Our target is a bacterial DUF5615 domain-containing protein, or possibly one domain of it. The site we are looking at combines a helical surface with a neighboring strand and its flanking loops, and it presents a mixture of charged and hydrophobic side chains.

Here is the target sequence: MKILLDTCINARVRTDLQTAGYDVVWSGDWPKDPGDEEILATAYRESRILVTLDKDFGELAILRGNPHCGILRLVNLSTKEQSIVCLRVLQLYGDELFSGAIVTAELDRVRIRPPENRA

The binder is a nanobody of 124 residues, and it starts as: EVQLVESGGGLVQPGGSLTLSCAASGFTLSSRTVAWYRQAPGKKRELVAGINSGGGTNYMDSVKGRFTISRDNAKNSVYLQMNSLRAEDTAVYYCATYRVTREGDWIIVRADLWGQGTLVTVSS

The two are predicted to dock like this:
């Protein structure tokens, strides 16, 4: 399963996901930040679930209709908690995310918006 | 009265096996997603395994192939079969049910009801 981590995601999350066997790209490795629209477009183009702290990606997807392969937003989590919650959500909801779901995850609560083309 | 009760914890040698039980009273488990969590000393609680109402299972990577979650609807219980136990499996194990609600286009999933926990110690 292929993942793109937004720049604001801690570099430890990249390492932990790679150790768990995910194909991970982190935009923090890029020479400069291309902005939210380009990050989301790259995730779609490469068929990657986008992981972010930022609500703006959900707005791009929901309100503006930008295409994506799933968005996971981590909310109110410490640096250590980001890895734990990210791994948990990918294990439980990775298929739904890849189908275009949007997930907002806290330590003990997950909010899931199903893919738009569902009945 | 609604509760979950874990049992089956204990002291076991590395490579050994234990079966944990999670029994519900006051409500029916068969329609619920149920998960096992564990918390080692000084660590955050982590998801070990889950089973949904349709029988679909999931596992954390470090326990895949060693642990099996199962459900027995006749006994209103969920089980965690733990084989090939290692020292790092030492923890208090909790079972939890998930509550699912809907708010507009969003589905809200949270672990809501928890058991008291059962201690598993893996030591030579």
């Amino acid at each position: 399963m292929k993942i793109l981590l937004d720049t604001c995601i801690n570099a430890r999350v990249r390492t932990d996901l790679q150790t768990a066997g995910y194909d991970v790209v982190w935009s923090g490795d890029w020479p400069k930040d291309p902005g939210d629209e380009e990050i989301l477009a790259t995730a779609y183009r490469e068929s990657r679930i986008l992981v972010t702290l930022d609500k703006d990606f959900g707005e791009l997807a929901i309100l503006r209709g930008n295409p994506h392969c799933g968005i996971l937003r981590l909310v109110n989590l410490s640096t250590k908690e980001q890895s734990i919650v990210c791994l948990r959500v990918l294990q439980l909801y990775g298929d739904e995310l890849f189908s275009g779901a949007i997930v907002t995850a806290e330590l003990d609560r997950v909010r899931i918006r199903p893919p738009e083309n569902r009945a | 009265e609604v509760q979950l009760v874990e049992s089956g914890g204990g002291l076991v040698q590395p490579g050994g096996s234990l079966t944990l039980s999670c029994a519900a009273s006051g409500f029916t488990l068969s329609s619920r997603t149920v998960a096992w969590y564990r918390q080692a000393p000084g660590k955050k609680r982590e998801l070990v395994a889950g089973i949904n109402s349709g029988g679909g299972t999931n596992y954390m990577d470090s326990v895949k192939g060693r642990f099996t979650i199962s459900r027995d609807n006749a006994k209103n219980s969920v089980y965690l079969q733990m084989n090939s136990l290692r020292a790092e499996d030492t923890a208090v194990y909790y079972c939890a049910t998930y509550r699912v609600t809907r708010e507009g286009d969003w589905i809200i999933v949270r672990a809501d009801l928890w058991g008291q926990g059962t201690l598993v110690t893996v030591s030579s």

Residues are numbered sequentially along each chain, with no antibody scheme. Every structure here is computed, as is every verdict on whether a mutation helps, hurts or leaves binding alone; nothing is measured. Each candidate is made from the running best and compared with it.

## Candidate 1: W106Q/R110Y

We begin with W106Q/R110Y in the binder's CDR3, and the pair is computed to be unfavorable. A large aromatic becomes an amide, and a positive charge becomes an aromatic. Neither this candidate nor the starting design can be placed reliably on the target, so we have no contacts to explain the difference. We keep the starting design.

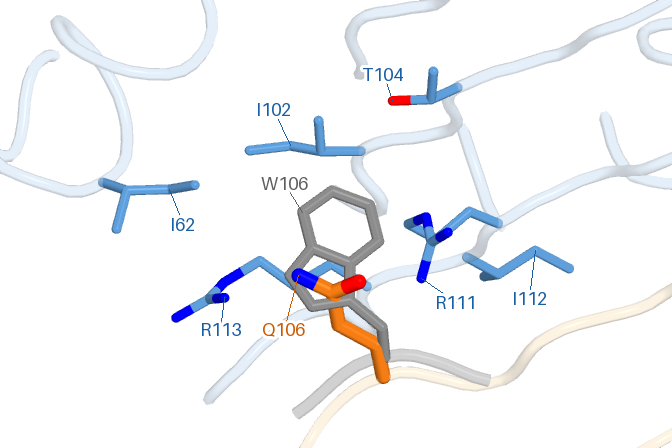
W106Q is shown near target I62, I102 and R111 to R113, with the old side chain in gray, the new one in orange and target residues in blue. Here and below, any dashes link polar atoms that lie close in one sampled model; the text follows the consensus of the predictions, so the two can differ.

## Candidate 2: N52R/W106N

With N52R/W106N, computed binding goes up, and the nanobody now takes a definite position. In CDR2, R52 forms a salt bridge with target E96, hydrogen bonds to the backbone of target L92 and lies against target Y93. Arginine has the reach and charge to do all three. In CDR3, N106 rests against target R111. We cannot divide the credit between the mutations, and both go into the running best.

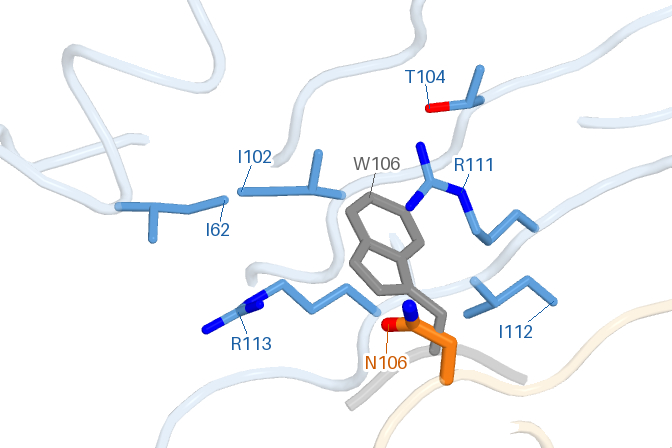
W106N is shown with target I62, I102, T104 and R111 to R113.

## Candidate 3: T33V/Y98F

The T33V/Y98F candidate is expected to be a much weaker binder. Beforehand, T33 in CDR1 only grazes target Y93, and Y98 in CDR3 only grazes target R88. Each position loses a hydroxyl, and the model no longer settles on a placement. Such light contacts do not explain so large a loss. We leave the pair behind.

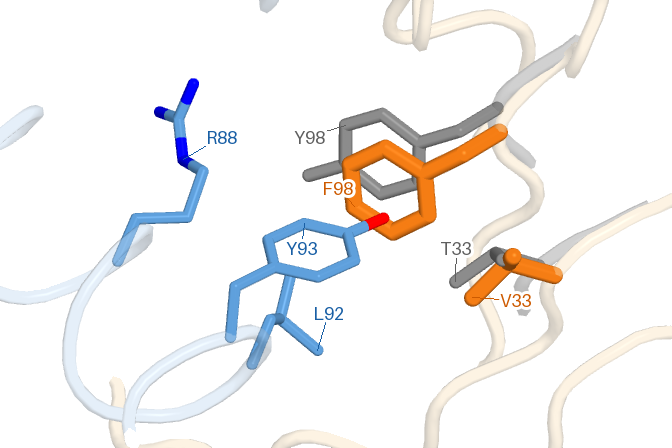
Y98F and T33V appear beside target R88, L92 and Y93.

## Candidate 4: I108V

Next is I108V, and the modelled interaction gets much weaker. In CDR3, I108 lies against R109 and R111 of the target strand, whose long stems offer a nonpolar surface. Valine is just one carbon smaller, yet the placement becomes uncertain. That suggests a close fit here matters, and we retain isoleucine.

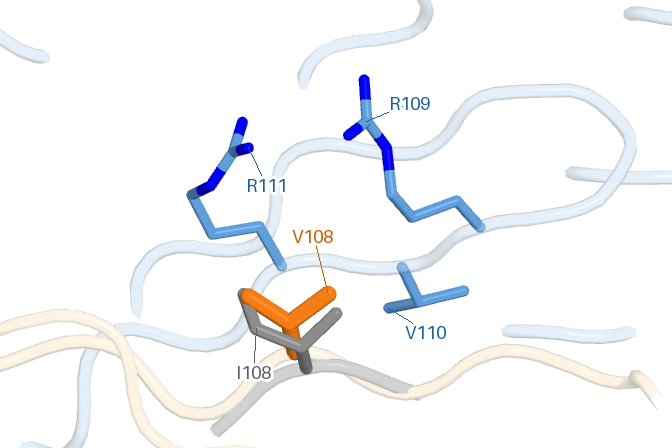
I108V is shown with target R109, V110 and R111.

## Candidate 5: R99K

R99K is computed to be favorable. This CDR3 position keeps its positive charge, and neither arginine nor lysine makes a lasting contact with the target. The effect might run through the shape of the loop, but the contacts cannot tell us. K99 joins the running best.

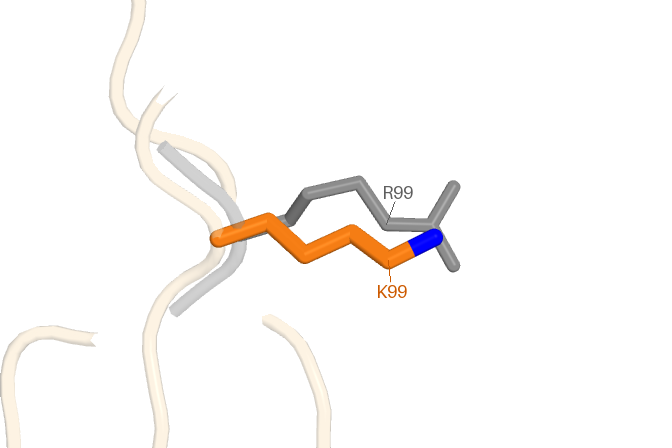
R99K is shown alone, with no target residue near enough to draw.

## Candidate 6: S31N/V109L

For S31N/V109L, computed binding goes down sharply. S31 in CDR1 has no consistent partner. Binder V109, however, sits against target Y93 and shares a backbone hydrogen bond with target V110. With both side chains enlarged, the complex has no dependable arrangement, and we cannot say which mutation is responsible. Neither is kept.

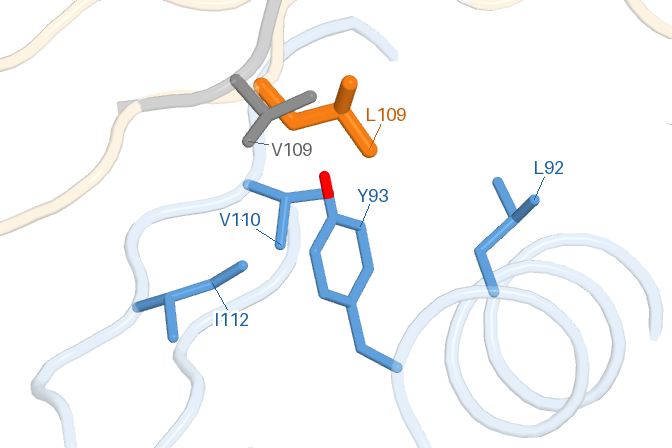
V109L appears among target L92, Y93, V110 and I112.

## Candidate 7: Y98F/D105G/A111P

The CDR3 triple Y98F/D105G/A111P outperforms the running best in silico. Where binder Y98 leans on target R88, F98 also meets target L92, a natural partner for a nonpolar ring. Binder D105 brushes target I112 and P114, while G105 brushes only the latter.

Binder P111 stays against target D108 but gives up the backbone hydrogen bond that alanine makes there. Proline may compensate by stiffening the loop, although no mutation is isolated here. We carry all three forward.

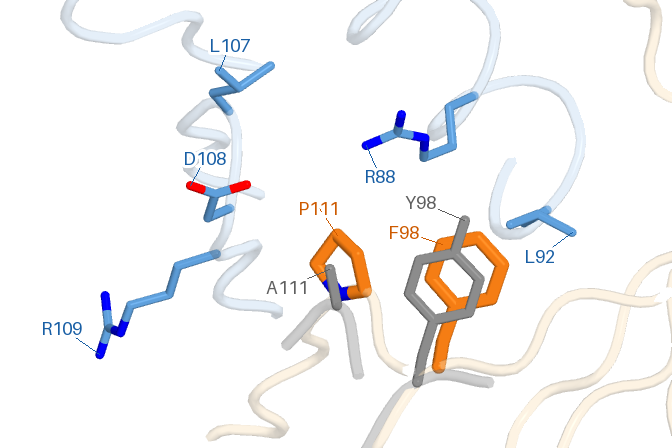
A111P and Y98F are shown with target R88, L92 and L107 to R109.

## Candidate 8: V109L

Now we take V109L by itself, and the modelled interaction gets weaker. Leucine keeps the contact with target Y93 and the backbone bond to target V110, and adds packing against that valine. Elsewhere, binder K44 gains a salt bridge to target D16, and binder I107 meets target I112.

But two salt bridges disappear, from binder R52 to target D95 and from binder E103 to target R109. Those losses may outweigh the gains in this setting. The running best is unchanged.

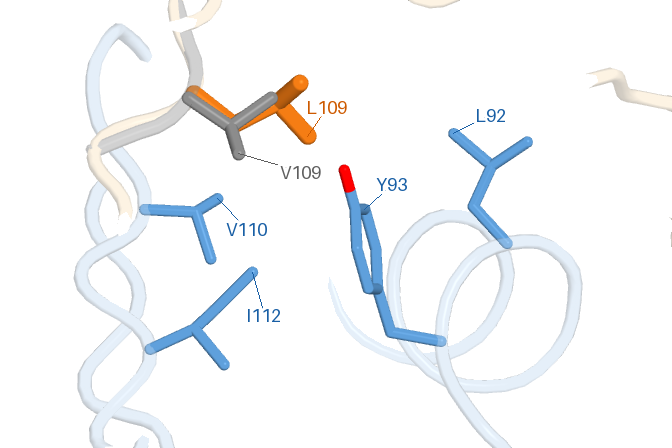
V109L is drawn with target L92, Y93, V110 and I112.

## Candidate 9: R110Y

R110Y is computed to be strongly unfavorable. Binder R110 lies against target R109, so you might expect relief from removing one of two adjacent positive charges. Tyrosine keeps that packing, and binder I107 gains contact with target I112, while binder R52 loses its salt bridge to target D95. The local contacts do not account for the size of the drop. Arginine stays.

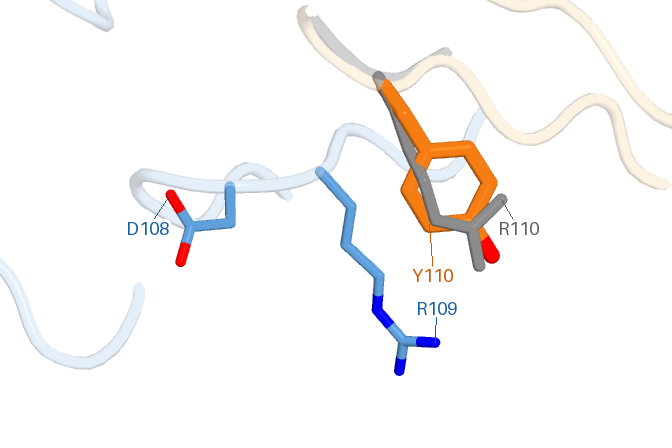
R110Y is shown next to target D108 and R109.

## Candidate 10: T33V/I108V

Together, T33V/I108V underperforms in silico. Binder V33 still touches target L92 but cannot make threonine's hydrogen bond to target Y93. Binder V108 reaches target R109 but no longer target R111, which fits the idea that valine is too short here.

Farther away, binder R52 loses its bridge to target D95 and its packing against target E96, and binder F98 parts from target L92. A new contact between binder I107 and target I112 apparently does not compensate, and we set this candidate aside.

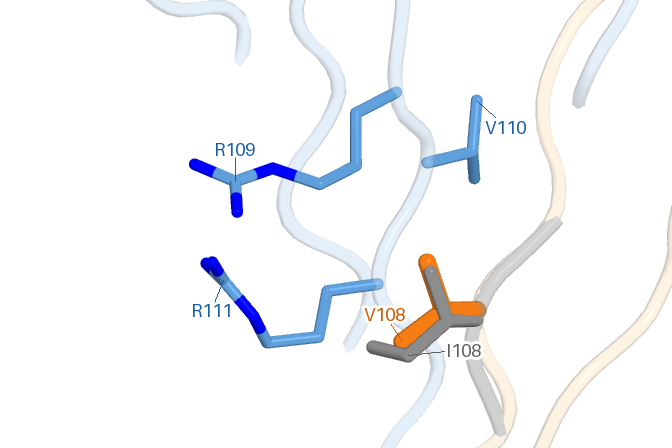
I108V appears alongside target R109, V110 and R111.

## Candidate 11: N106Q

After N106Q, computed binding is about the same. Binder N106 rests against target R111 and R113, whereas the longer glutamine only skims those two and I112. The salt bridge from binder E103 to target R109 is also lost. Either amide seems acceptable, and with nothing gained we keep asparagine.

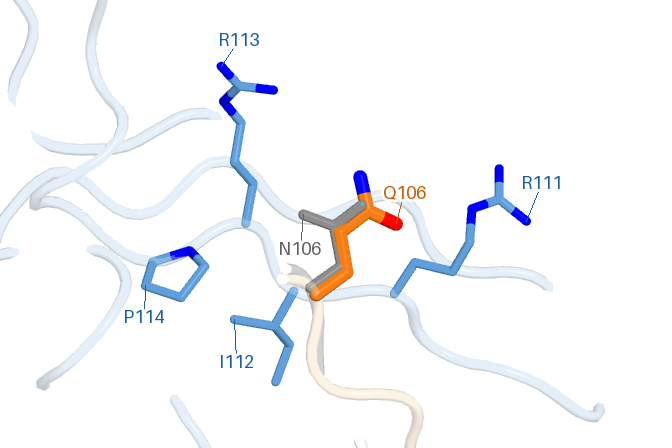
N106Q is shown along target R111 to P114.

## Candidate 12: T33V/G56K

T33V/G56K gives what is expected to be a stronger binder. In CDR2, G56 has no stable contact, but K56 reaches target D95 and forms a salt bridge. Binder R52 meanwhile gives up its own bridge to that aspartate and its packing against target E96. Binder V33 loses the hydrogen bond to target Y93 and only lightly touches it and target L92.

Two framework hydrogen bonds also appear, from binder Y37 to target R88 and from the backbone of binder L47 to target Q91. The lysine is a plausible source of the gain, but we have not seen it alone. Both mutations enter the running best.

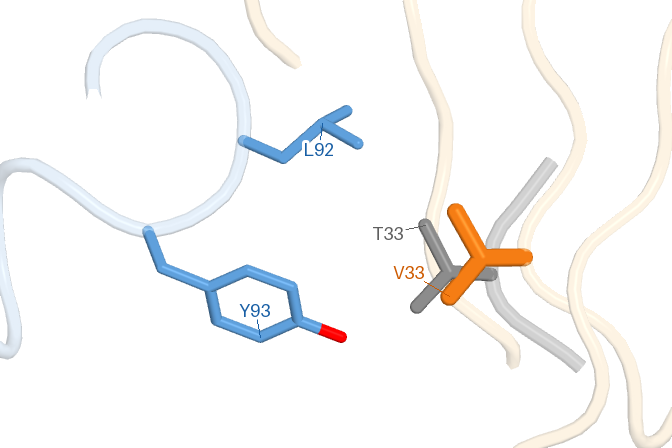
T33V is shown beside target L92 and Y93.

## Candidate 13: I108E

With I108E, computed binding goes down steeply. Glutamate does form a salt bridge with target R109, but isoleucine's contact with target R111 is gone. Binder E103 loses its own bridge to target R109, binder N106 leaves target R111, and binder Y37 loses its bond to target R88. The likely lesson is that nonpolar packing across both arginines is worth more here than pairing with one charge. We keep I108.

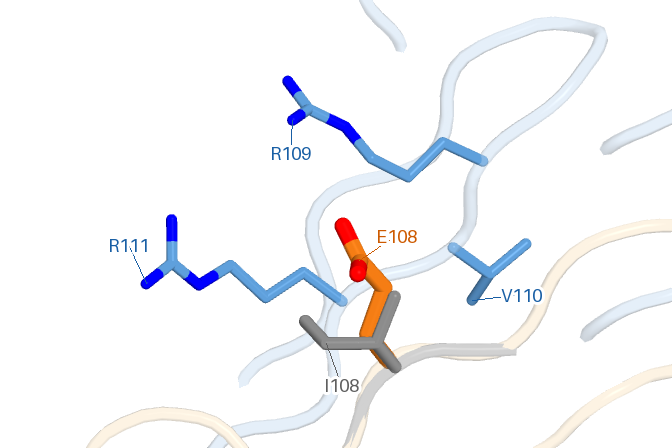
I108E is drawn with target R109, V110 and R111.

## Candidate 14: V109P

V109P underperforms in silico by a wide margin, and the nanobody can no longer be placed with confidence. Valine here touches target Y93 and pairs its backbone with target V110. Proline has no amide hydrogen to donate and restricts the backbone, so it probably disrupts that pairing. We discard it.

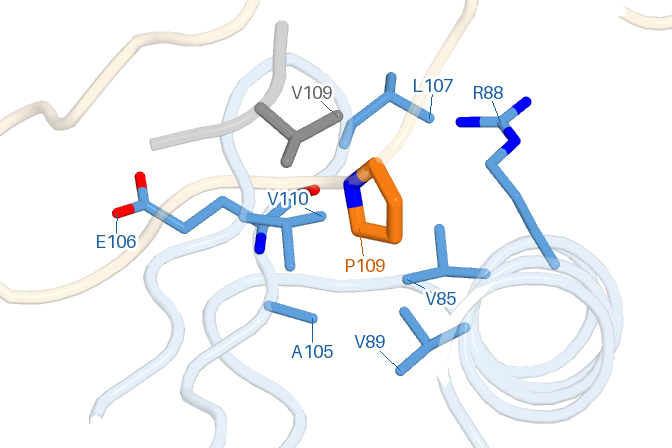
V109P, overlaid on the earlier design's pose, is shown with target residues including V85, R88, V89 and V110.

## Candidate 15: K56N/N58W

When we make K56N/N58W in CDR2, the modelled interaction gets far weaker. The shorter, neutral N56 loses lysine's salt bridge to target D95. Binder N58 touches target Q91 and L92 and hydrogen bonds to the Q91 backbone, while the bulky W58 keeps only packing against Q91. Binder L47 also loses its bond to that glutamine. Either mutation could be costly, and we take neither.

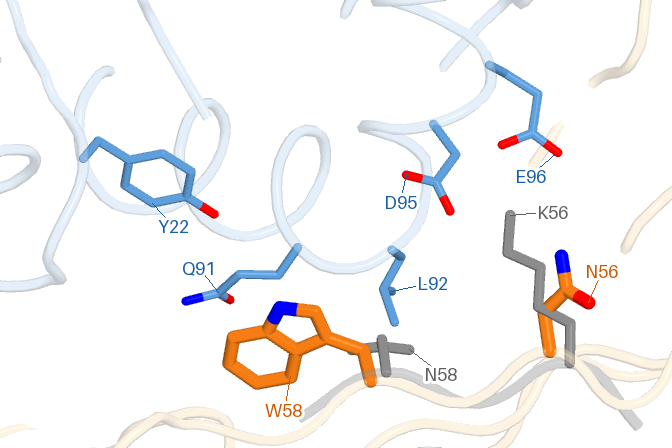
N58W and K56N appear with target Y22, Q91, L92, D95 and E96.

## Candidate 16: R52Y/N106S/I108L

R52Y/N106S/I108L is computed to be highly unfavorable, and no reliable complex emerges. Tyrosine cannot replace the salt bridge from binder R52 to target E96. Serine shortens a side chain that touches target R111, and leucine reshapes the one spanning target R109 and R111. Any of these could contribute, and the running best stands.

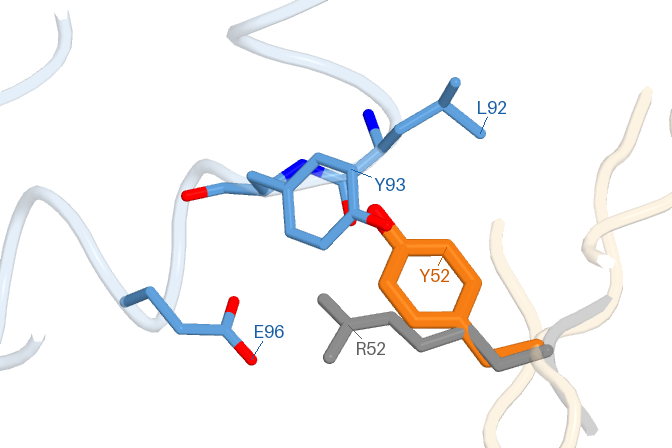
R52Y, overlaid on the earlier design's pose, is shown with target L92, Y93 and E96.

## Candidate 17: V109L

We return to V109L, now in a binder carrying V33 and K56, and computed binding goes up. As in candidate 8, leucine keeps the contact with target Y93 and the backbone bond to target V110, while adding packing against the latter. This time the reported loss is the hydrogen bond from binder Y37 to target R88, with no salt bridge broken.

Perhaps, with binder K56 holding target D95, the interface can take the larger side chain at less cost. The same mutation has opposite outcomes in two backgrounds, and here we keep it.

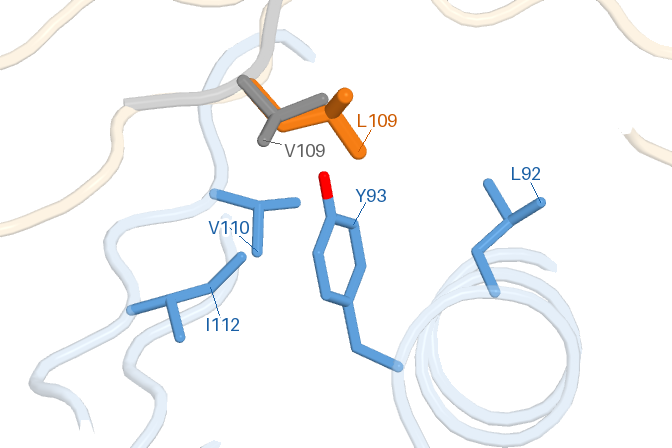
V109L is shown amid target L92, Y93, V110 and I112.

## Candidate 18: F98Y/G105A/R110H

The F98Y/G105A/R110H candidate is expected to be a far weaker binder. Binder Y98 gains a hydrogen bond to target R88 but loses contact with target L92. Binder A105 grazes target P114 as glycine does, and binder H110 only skims target D108 and R109, where arginine lies firmly against R109.

New polar contacts link binder Y37, K56 and E103 to target R88, E96 and R111, respectively. The lost packing may matter more than these additions, though we cannot separate the three mutations. None is carried forward.

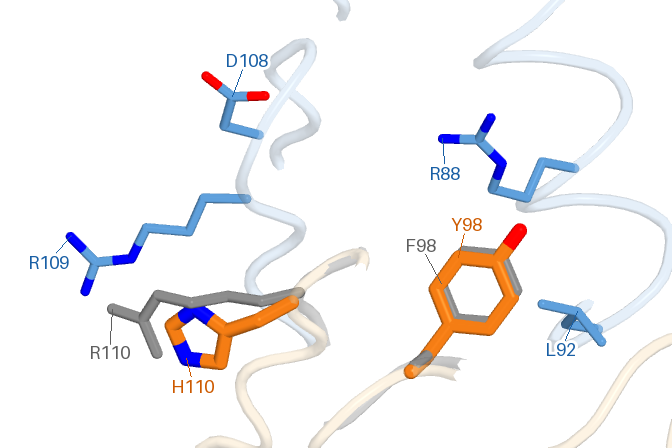
F98Y and R110H are shown with target R88, L92, D108 and R109.

## The design and its interface

The overall best is candidate 17, which carries T33V/N52R/G56K/Y98F/R99K/D105G/W106N/V109L/A111P. It far outperforms the starting design in silico, and its interface is predicted with confidence.

Its sequence is: EVQLVESGGGLVQPGGSLTLSCAASGFTLSSRVVAWYRQAPGKKRELVAGIRSGGKTNYMDSVKGRFTISRDNAKNSVYLQMNSLRAEDTAVYYCATFKVTREGGNIILRPDLWGQGTLVTVSS

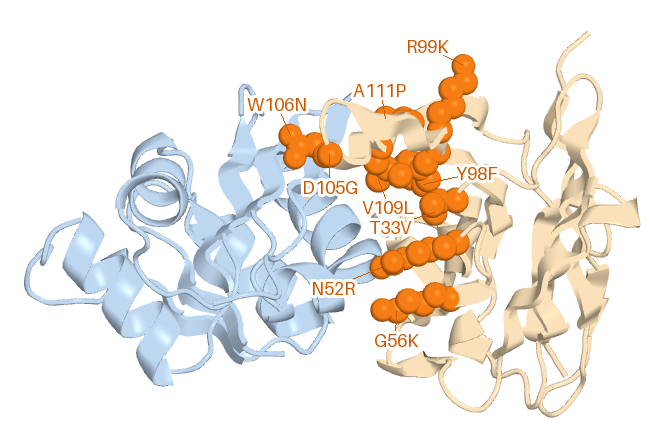
The whole final complex is shown with the target in pale blue, the binder in pale orange and the side chains that differ from the start as orange spheres.

So what does this target want from a binder? Along its strand, the predictions favor a CDR3 that pairs backbone to backbone, binder I107 with target I112 and binder L109 with target V110. They favor isoleucine at binder 108 across target R109 and R111, an amide at binder 106, and a branched hydrophobic residue at binder 109, whose best size depends on the background. Binder R110 and E103 both engage target R109, and binder P111 rests on target D108.

On the helical surface, the predictions favor long positive side chains, binder R52 and K56 facing target E96 and D95, with framework K44 meeting target D16. Nonpolar V33, L47 and F98 of the binder gather around target L92.

The predictions argue against shortening or charging binder 108, placing proline at 109, or exchanging R110 for tyrosine. Combinations that remove the positive charge at binder 52 or 56 also fare badly. And they favor a new salt bridge or hydrogen bond only when it is worth the packing it displaces.